Scientist: What surface does the binder cover on this bacterial DUF4926 domain-containing protein?

Colleague: A largely hydrophobic patch of strands and loops, plus the helix near the C-terminus. Every structure and binding outcome here is computed, not measured.

Scientist: The target is MQTPASNIEFAICITAEEGGDLEVCKLYQVLPDAEAQEVGCLRVIDESGEDYLYPENHFVIIKLPETVQVQLLAVRP

The starting binder, a two-helix minibinder, is HIKLSKKERRLIKIRKLLIIYIEVYKALKEQLEEWEEEEDENRDYKISRTKKALKFIKKEIEILREMLNQ

Here is the predicted structure of the unmutated complex.
């Protein structure tokens, strides 16, 4: 059993609005937000660098090894 | 000291992305296998969406590989 203390969650975007701040096939960081979960949303840091609520069904949450998490953060500001 | 052309810097970035996407693909495949064994009310929905994501990631990997082979 694992109890992550500082594990960062990522999600793969599979649906994106044209002209928005998300791109299909890209990974985005997900921030914990229990209120967002209650309304079927994820709090996501999008291409703007700010966090917003998006419908959770536009993403697939993925658990990544810590080394991959670091690599993703280095490539994406 | 080493100076890289614009083309060489682009190829280095593409290679880094390829490595990352391969690792993402592997992690997503493992995650799919775990969800296939779960008794969750949204199991079939989660599996279907994960398979869609895998197709997207696989296509991205193929694109990146093609860019490196040019």
């Amino acid at each position: 059993m694992q109890t992550p203390a500082s594990n960062i969650e990522f999600a793969i975007c599979i649906t994106a609005e044209e002209g928005g701040d998300l791109e299909v096939c890209k990974l985005y960081q997900v921030l914990p937000d229990a209120e967002a979960q209650e309304v079927g949303c994820l709090r996501v840091i999008d291409e703007s660098g700010e966090d917003y609520l998006y419908p959770e069904n536009h993403f697939v949450i993925i658990k990544l090894p810590e080394t991959v998490q670091v690599q993703l953060l280095a490539v994406r500001p | 000291h080493i100076k890289l052309s614009k083309k060489e810097r682009r190829l280095i970035k593409i290679r880094k992305l390829l490595i990352i996407y391969i690792e993402v693909y592997k992690a997503l495949k493992e995650q799919l296998e775990e969800w296939e064994e779960e008794e969750d009310e949204n199991r079939d929905y989660k599996i279907s969406r994960t398979k869609k994501a895998l197709k997207f990631i696989k296509k991205e990997i193929e694109i990146l590989r093609e860019m490196l082979n040019q």

Substitutions are always the binder's. The first mutant combines L28Y, Q31D and I57R. Leu28 touches target Ile12 and Ile62, Gln31 hydrogen-bonds to the target's Ile61 and Lys63 backbone, and Ile57 touches target Ile12. What happens to affinity?

Colleague: Predicted affinity falls sharply, and no reliable pose emerges. Charge and bulk may suit these greasy isoleucines poorly.

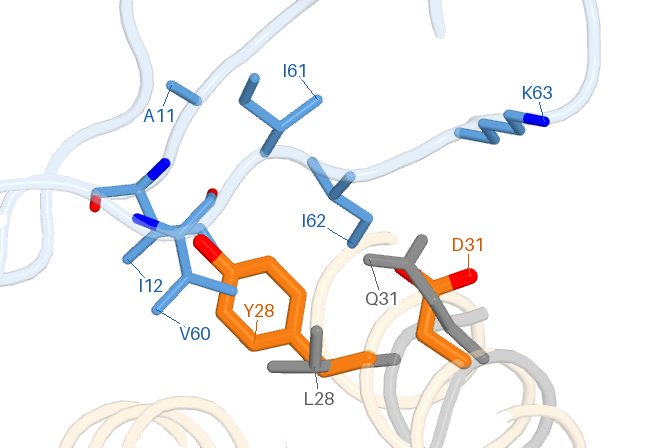
Q31D and L28Y overlaid on the earlier pose near Ile12 and Ile62, with old side chains gray, new ones orange and target residues blue. Only one of the repeated predictions is pictured each time, with dashes for its possible hydrogen bonds; a bond that most other predictions lack is treated as absent in the text.

Scientist: In helix two, Phe56 rests on target Ile14, Val24 and Cys25. Which way does F56L shift affinity?

Colleague: Upward, in the prediction, giving the best design so far. Leucine keeps all three partners and may fit more comfortably than a rigid ring.

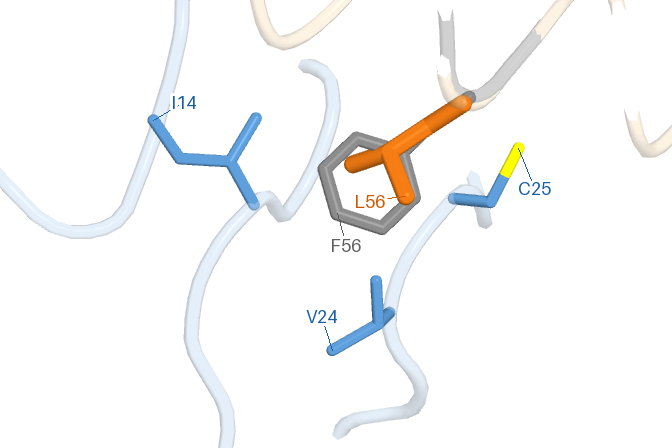
F56L beside target Ile14, Val24 and Cys25.

Scientist: Are R49W, K52F and A53F favourable together? Arg49 hydrogen-bonds to the target's Asn57 backbone, Lys52 grazes target Ile14, and Ala53 meets target Ile12 and Val60.

Colleague: Strongly unfavourable, as modelled, with no dependable pose. Three aromatic side chains may crowd this surface.

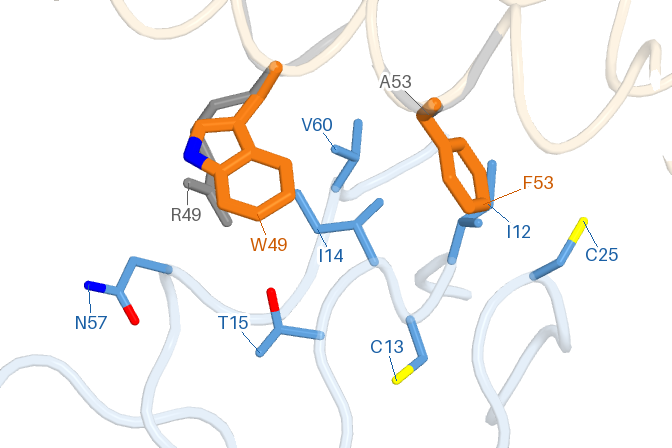
R49W and A53F overlaid on the earlier pose near target Ile12, Ile14 and Asn57.

Scientist: Ile20 lies against target Gln71, Leu72 and Val75, while Ala27 brushes target Ile62 to Leu64. Do I20Q and A27D make a poorer binder?

Colleague: Yes, a far poorer one is predicted, and its placement is uncertain. Both put polar groups against hydrophobic surface, where shedding water is probably costly.

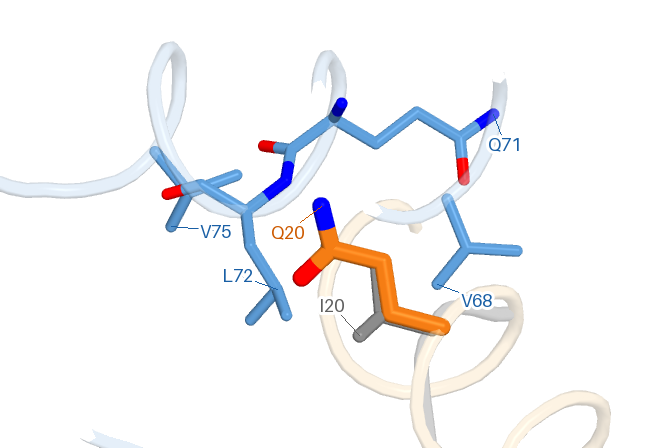
I20Q overlaid on the earlier pose near target Gln71, Leu72 and Val75.

Scientist: Which direction does binding move with Q31W, replacing the glutamine that bonds to the target's backbone?

Colleague: Steeply downward, by prediction. Tryptophan lies against target Ile61, Ile62 and Lys63 but loses the hydrogen bonds. Packing apparently cannot replace them.

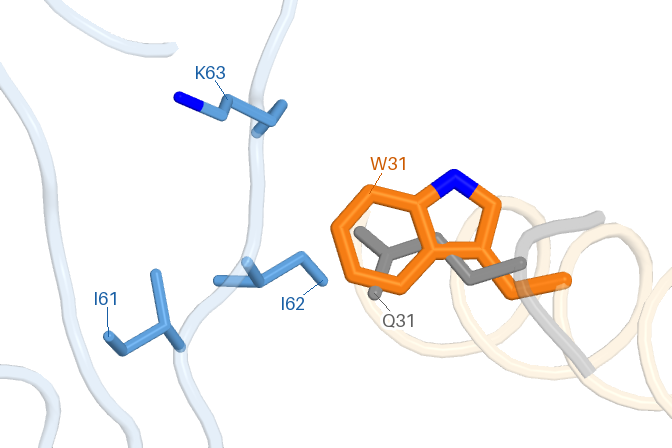
Q31W beside target Ile61, Ile62 and Lys63.

Scientist: How does Q31W with E60W affect recognition? Glu60 touches target Cys25.

Colleague: Predicted recognition suffers badly, leaving no convincing pose. Q31W is already harmful alone, so E60W's own effect is unclear.

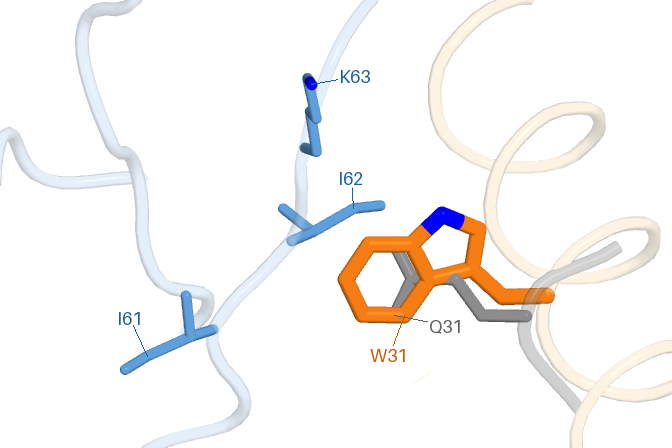
Q31W near target Ile61, Ile62 and Lys63.

Scientist: Tell me what A27V does to affinity, given alanine's faint contact with target Ile62 to Leu64.

Colleague: Computed affinity stays about level, so alanine remains. Valine reaches target Ile62, Leu64 and Pro65, suggesting spare room but little reward for filling it.

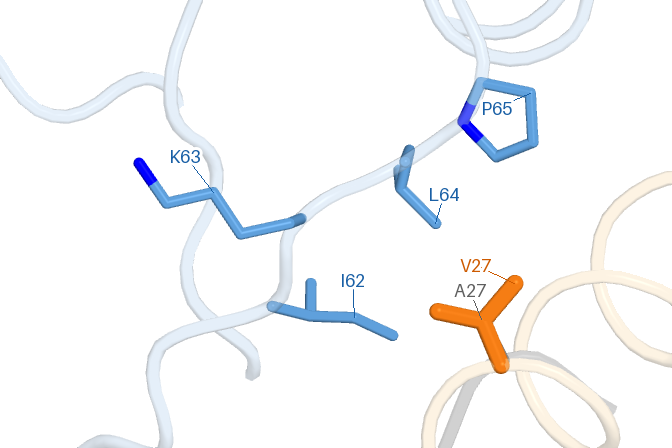
A27V beside target Ile62, Leu64 and Pro65.

Scientist: Predict the shift with K13V, I20N and L56V. Lys13 skims target Val75, Ile20 sits on that same helix, and Leu56 covers target Ile14, Val24 and Cys25.

Colleague: Affinity likely drops a long way, and the pose is unresolved. Polar asparagine and shorter valine could weaken two hydrophobic contacts at once.

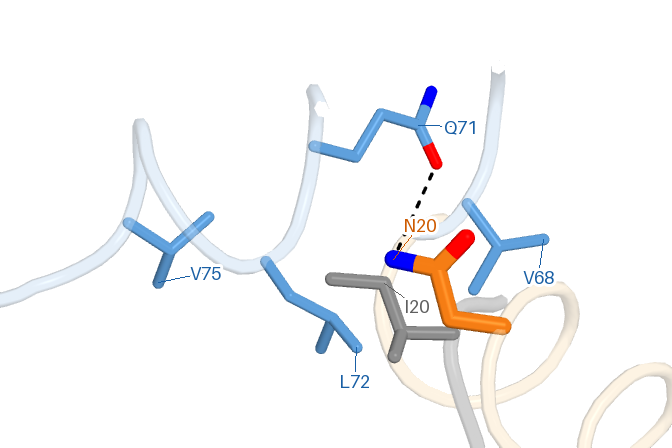
I20N near target Gln71, Leu72 and Val75.

Scientist: Are K13Y, R49K and T50I favourable? Lys13 and Thr50 only graze target Val75 and Val60 respectively, while Arg49 touches target Ile14 and bonds to the Asn57 backbone.

Colleague: Favourable in the model, and all three carry forward. Tyr13 settles onto target Val75, while Ile50 still makes little contact. Lys49 hydrogen-bonds to the target's Glu56 and Phe59 backbone and forms a salt bridge with Glu56, which also gains a hydrogen bond from binder Tyr45. That network may help, though no substitution is isolated.

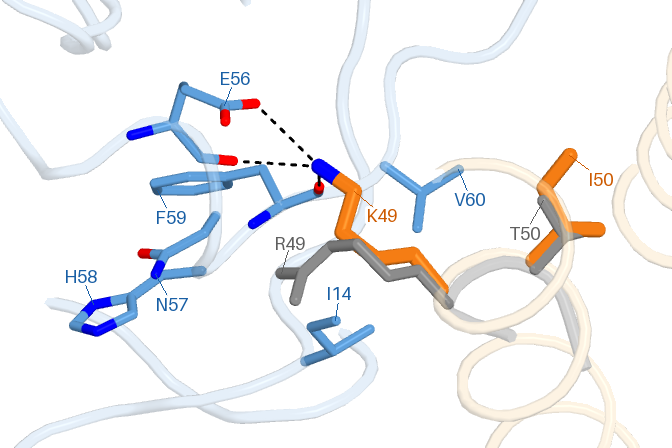
R49K and T50I near target Glu56, Phe59 and Val60.

Scientist: K49F and L56I replace that networked lysine and the leucine over target Ile14, Val24 and Cys25. Is this a poorer binder?

Colleague: Yes, much poorer by prediction, without a trustworthy pose. Phenylalanine cannot make lysine's polar bonds, and isoleucine's earlier branching may fit badly.

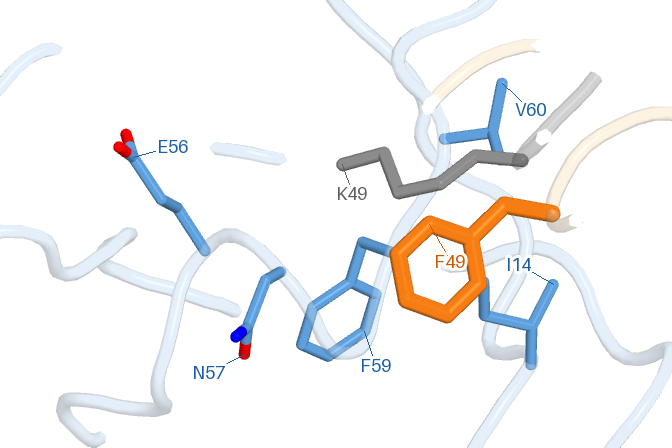
K49F near target Ile14, Glu56 and Phe59.

Scientist: Met67 has no lasting contact with the target. Where does binding move with M67E?

Colleague: It is expected to stay roughly flat, so methionine stays. Glutamate makes no steady contact either, which probably explains it.

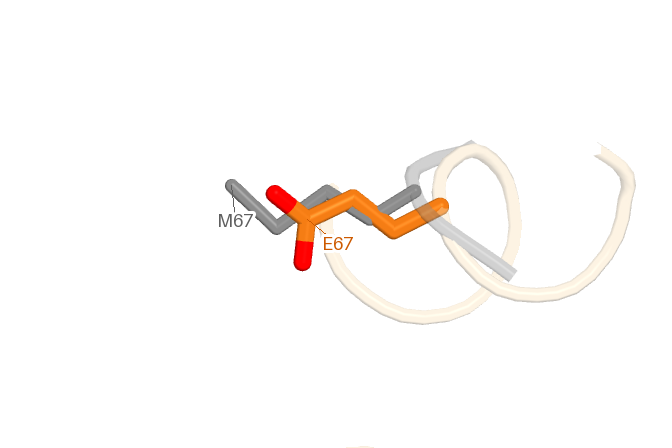
M67E, with no target residue close enough to draw.

Scientist: Help me understand K49V, which replaces the lysine paired with target Glu56.

Colleague: Modelled recognition suffers greatly. Valine still touches target Ile14 and Val60, but the salt bridge and hydrogen bonds vanish, and binder Ala27, Leu28 and Gln31 lose packing. This position seems to need a long, positive hydrogen-bond donor.

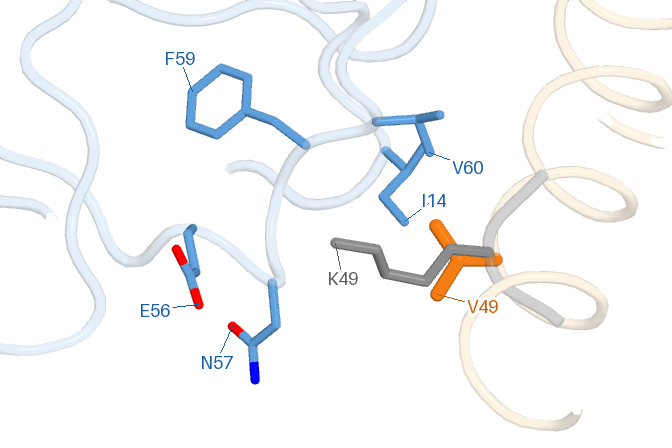
K49V near target Ile14, Glu56 and Val60.

Scientist: What do Y13F, E23D and I57L do to affinity? The old residues touch target Val75, Val68 and Ile12, respectively.

Colleague: They lower predicted affinity. All keep those partners and Leu57 adds target Cys25, but binder Tyr21 and Leu28 lose packing on target Leu27 and Ile12. The helices may sit differently; the contacts identify no single cause.

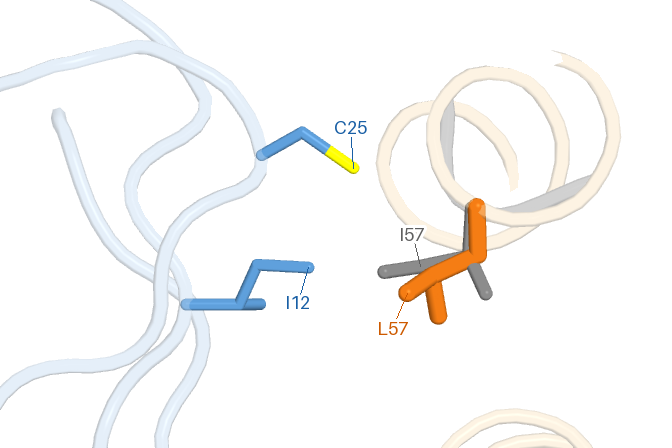
I57L beside target Ile12 and Cys25.

Scientist: Which way do I20L and Q31I shift affinity? Ile20 contacts the target's C-terminal helix, and Gln31 its Ile61 and Lys63 backbone.

Colleague: Far downward, the prediction says, with no clear pose. Isoleucine's side chain cannot hydrogen-bond, which could suffice, so Leu20 cannot be judged separately.

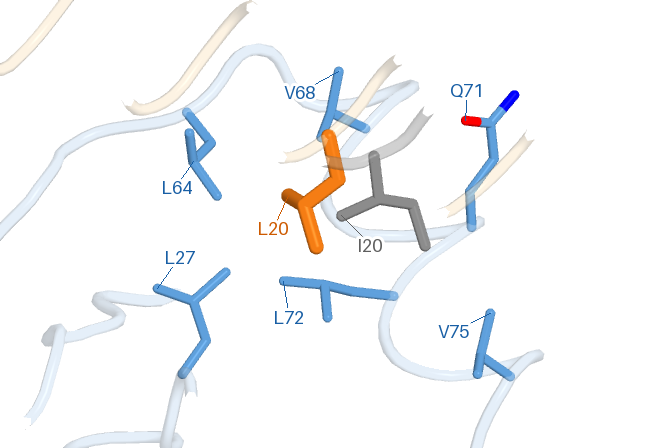
I20L near target Leu64, Leu72 and Val75.

Scientist: Ala53 sits on target Val60, and Glu60 on target Cys25. Are A53M and E60A favourable?

Colleague: They look very unfavourable computationally, yielding no settled pose. Methionine may overfill a tight space, or alanine may give up useful contact.

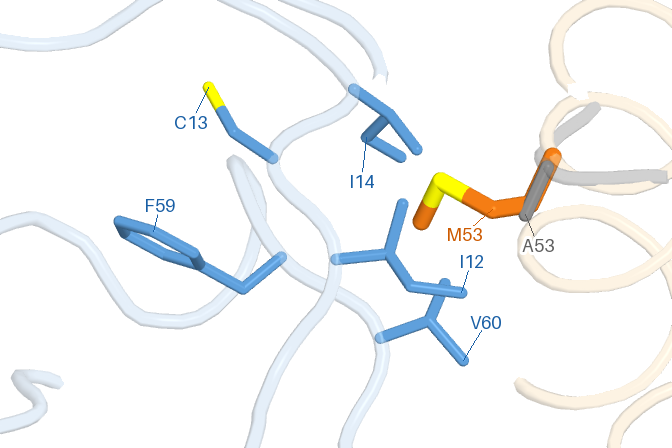
A53M overlaid on the earlier pose near target Ile12, Ile14 and Val60.

Scientist: Tyr21 hydrogen-bonds to the target's Cys25 backbone and leans on its Leu27. Does Y21I make a poorer binder?

Colleague: Yes, a far poorer one in the model. Isoleucine holds no steady contact, and binder Lys49 loses its backbone bond to target Glu56. Tyrosine's reach and hydroxyl probably anchor this helix.

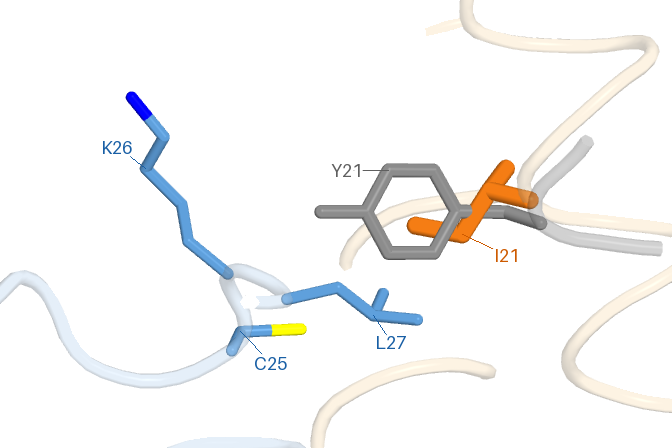
Y21I near target Cys25, Lys26 and Leu27.

Scientist: Lys52 touches target Ile14. Which direction does binding move with K52A?

Colleague: Hardly anywhere, as predicted, so lysine is retained. Alanine loses the contact, which apparently contributes little.

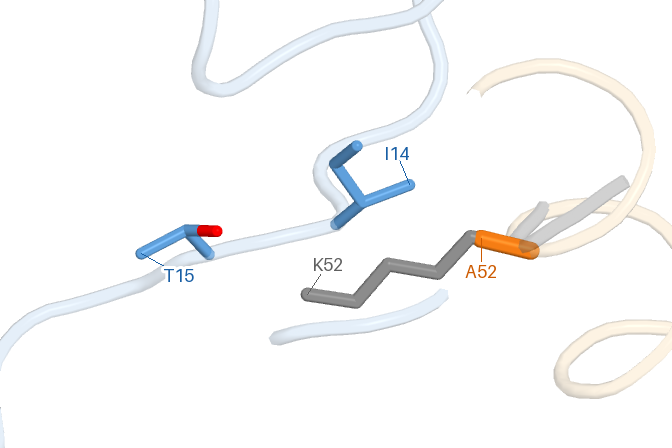
K52A near target Ile14 and Thr15.

Scientist: How do N42M and I57V affect recognition? Asn42 has no steady target contact, and Ile57 rests on target Ile12.

Colleague: Predicted recognition improves, and both are kept. Met42 also lacks steady contact, Val57 only brushes target Ile12 and Cys25, and binder Val24, Ala27 and Leu28 lose some packing. The contacts don't explain this gain.

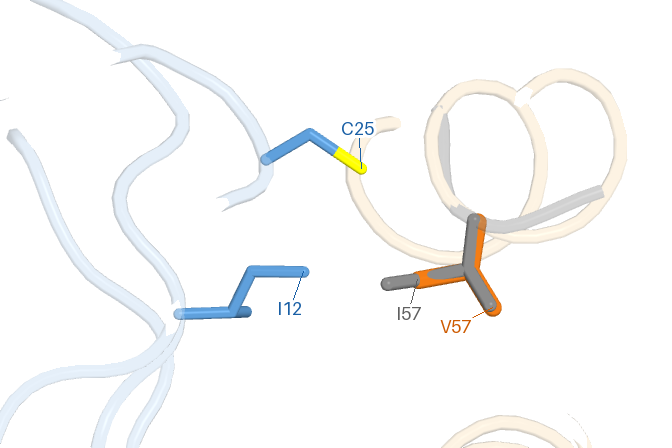
I57V beside target Ile12 and Cys25.

Scientist: Which design is best overall?

Colleague: That one, carrying K13Y, N42M, R49K, T50I, F56L and I57V. It is predicted to bind far better than the start, with a confidently modelled interface.

Its sequence is HIKLSKKERRLIYIRKLLIIYIEVYKALKEQLEEWEEEEDEMRDYKISKIKKALKLVKKEIEILREMLNQ

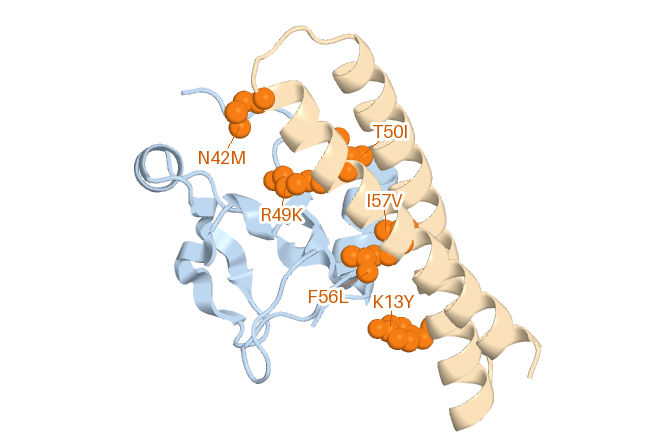
The final complex, target pale blue and binder pale orange, with side chains changed from the start as orange spheres.

Scientist: So what does this target want from a binder?

Colleague: The predictions favor hydrophobic packing held in place by polar anchors. The clearest anchors are binder Tyr21, bonding to the target's Cys25 backbone; Gln31, bonding to its Ile61 and Lys63 backbone; and Lys49, engaging its Glu56 and Phe59. A lone hydrophobic replacement at any of them is heavily penalised.

For packing, they favor leucine over phenylalanine at binder position 56, against target Ile14, Val24 and Cys25. Less certainly, since the evidence comes from combined substitutions, they favor isoleucine at 20 and tyrosine at 13 against the target's C-terminal helix, small alanine at 53, and valine at 57. Binder positions 27, 52 and 67 allow some freedom. Avoid polar residues at 20, bulk at 53, and trading backbone hydrogen bonds for extra hydrophobic contact.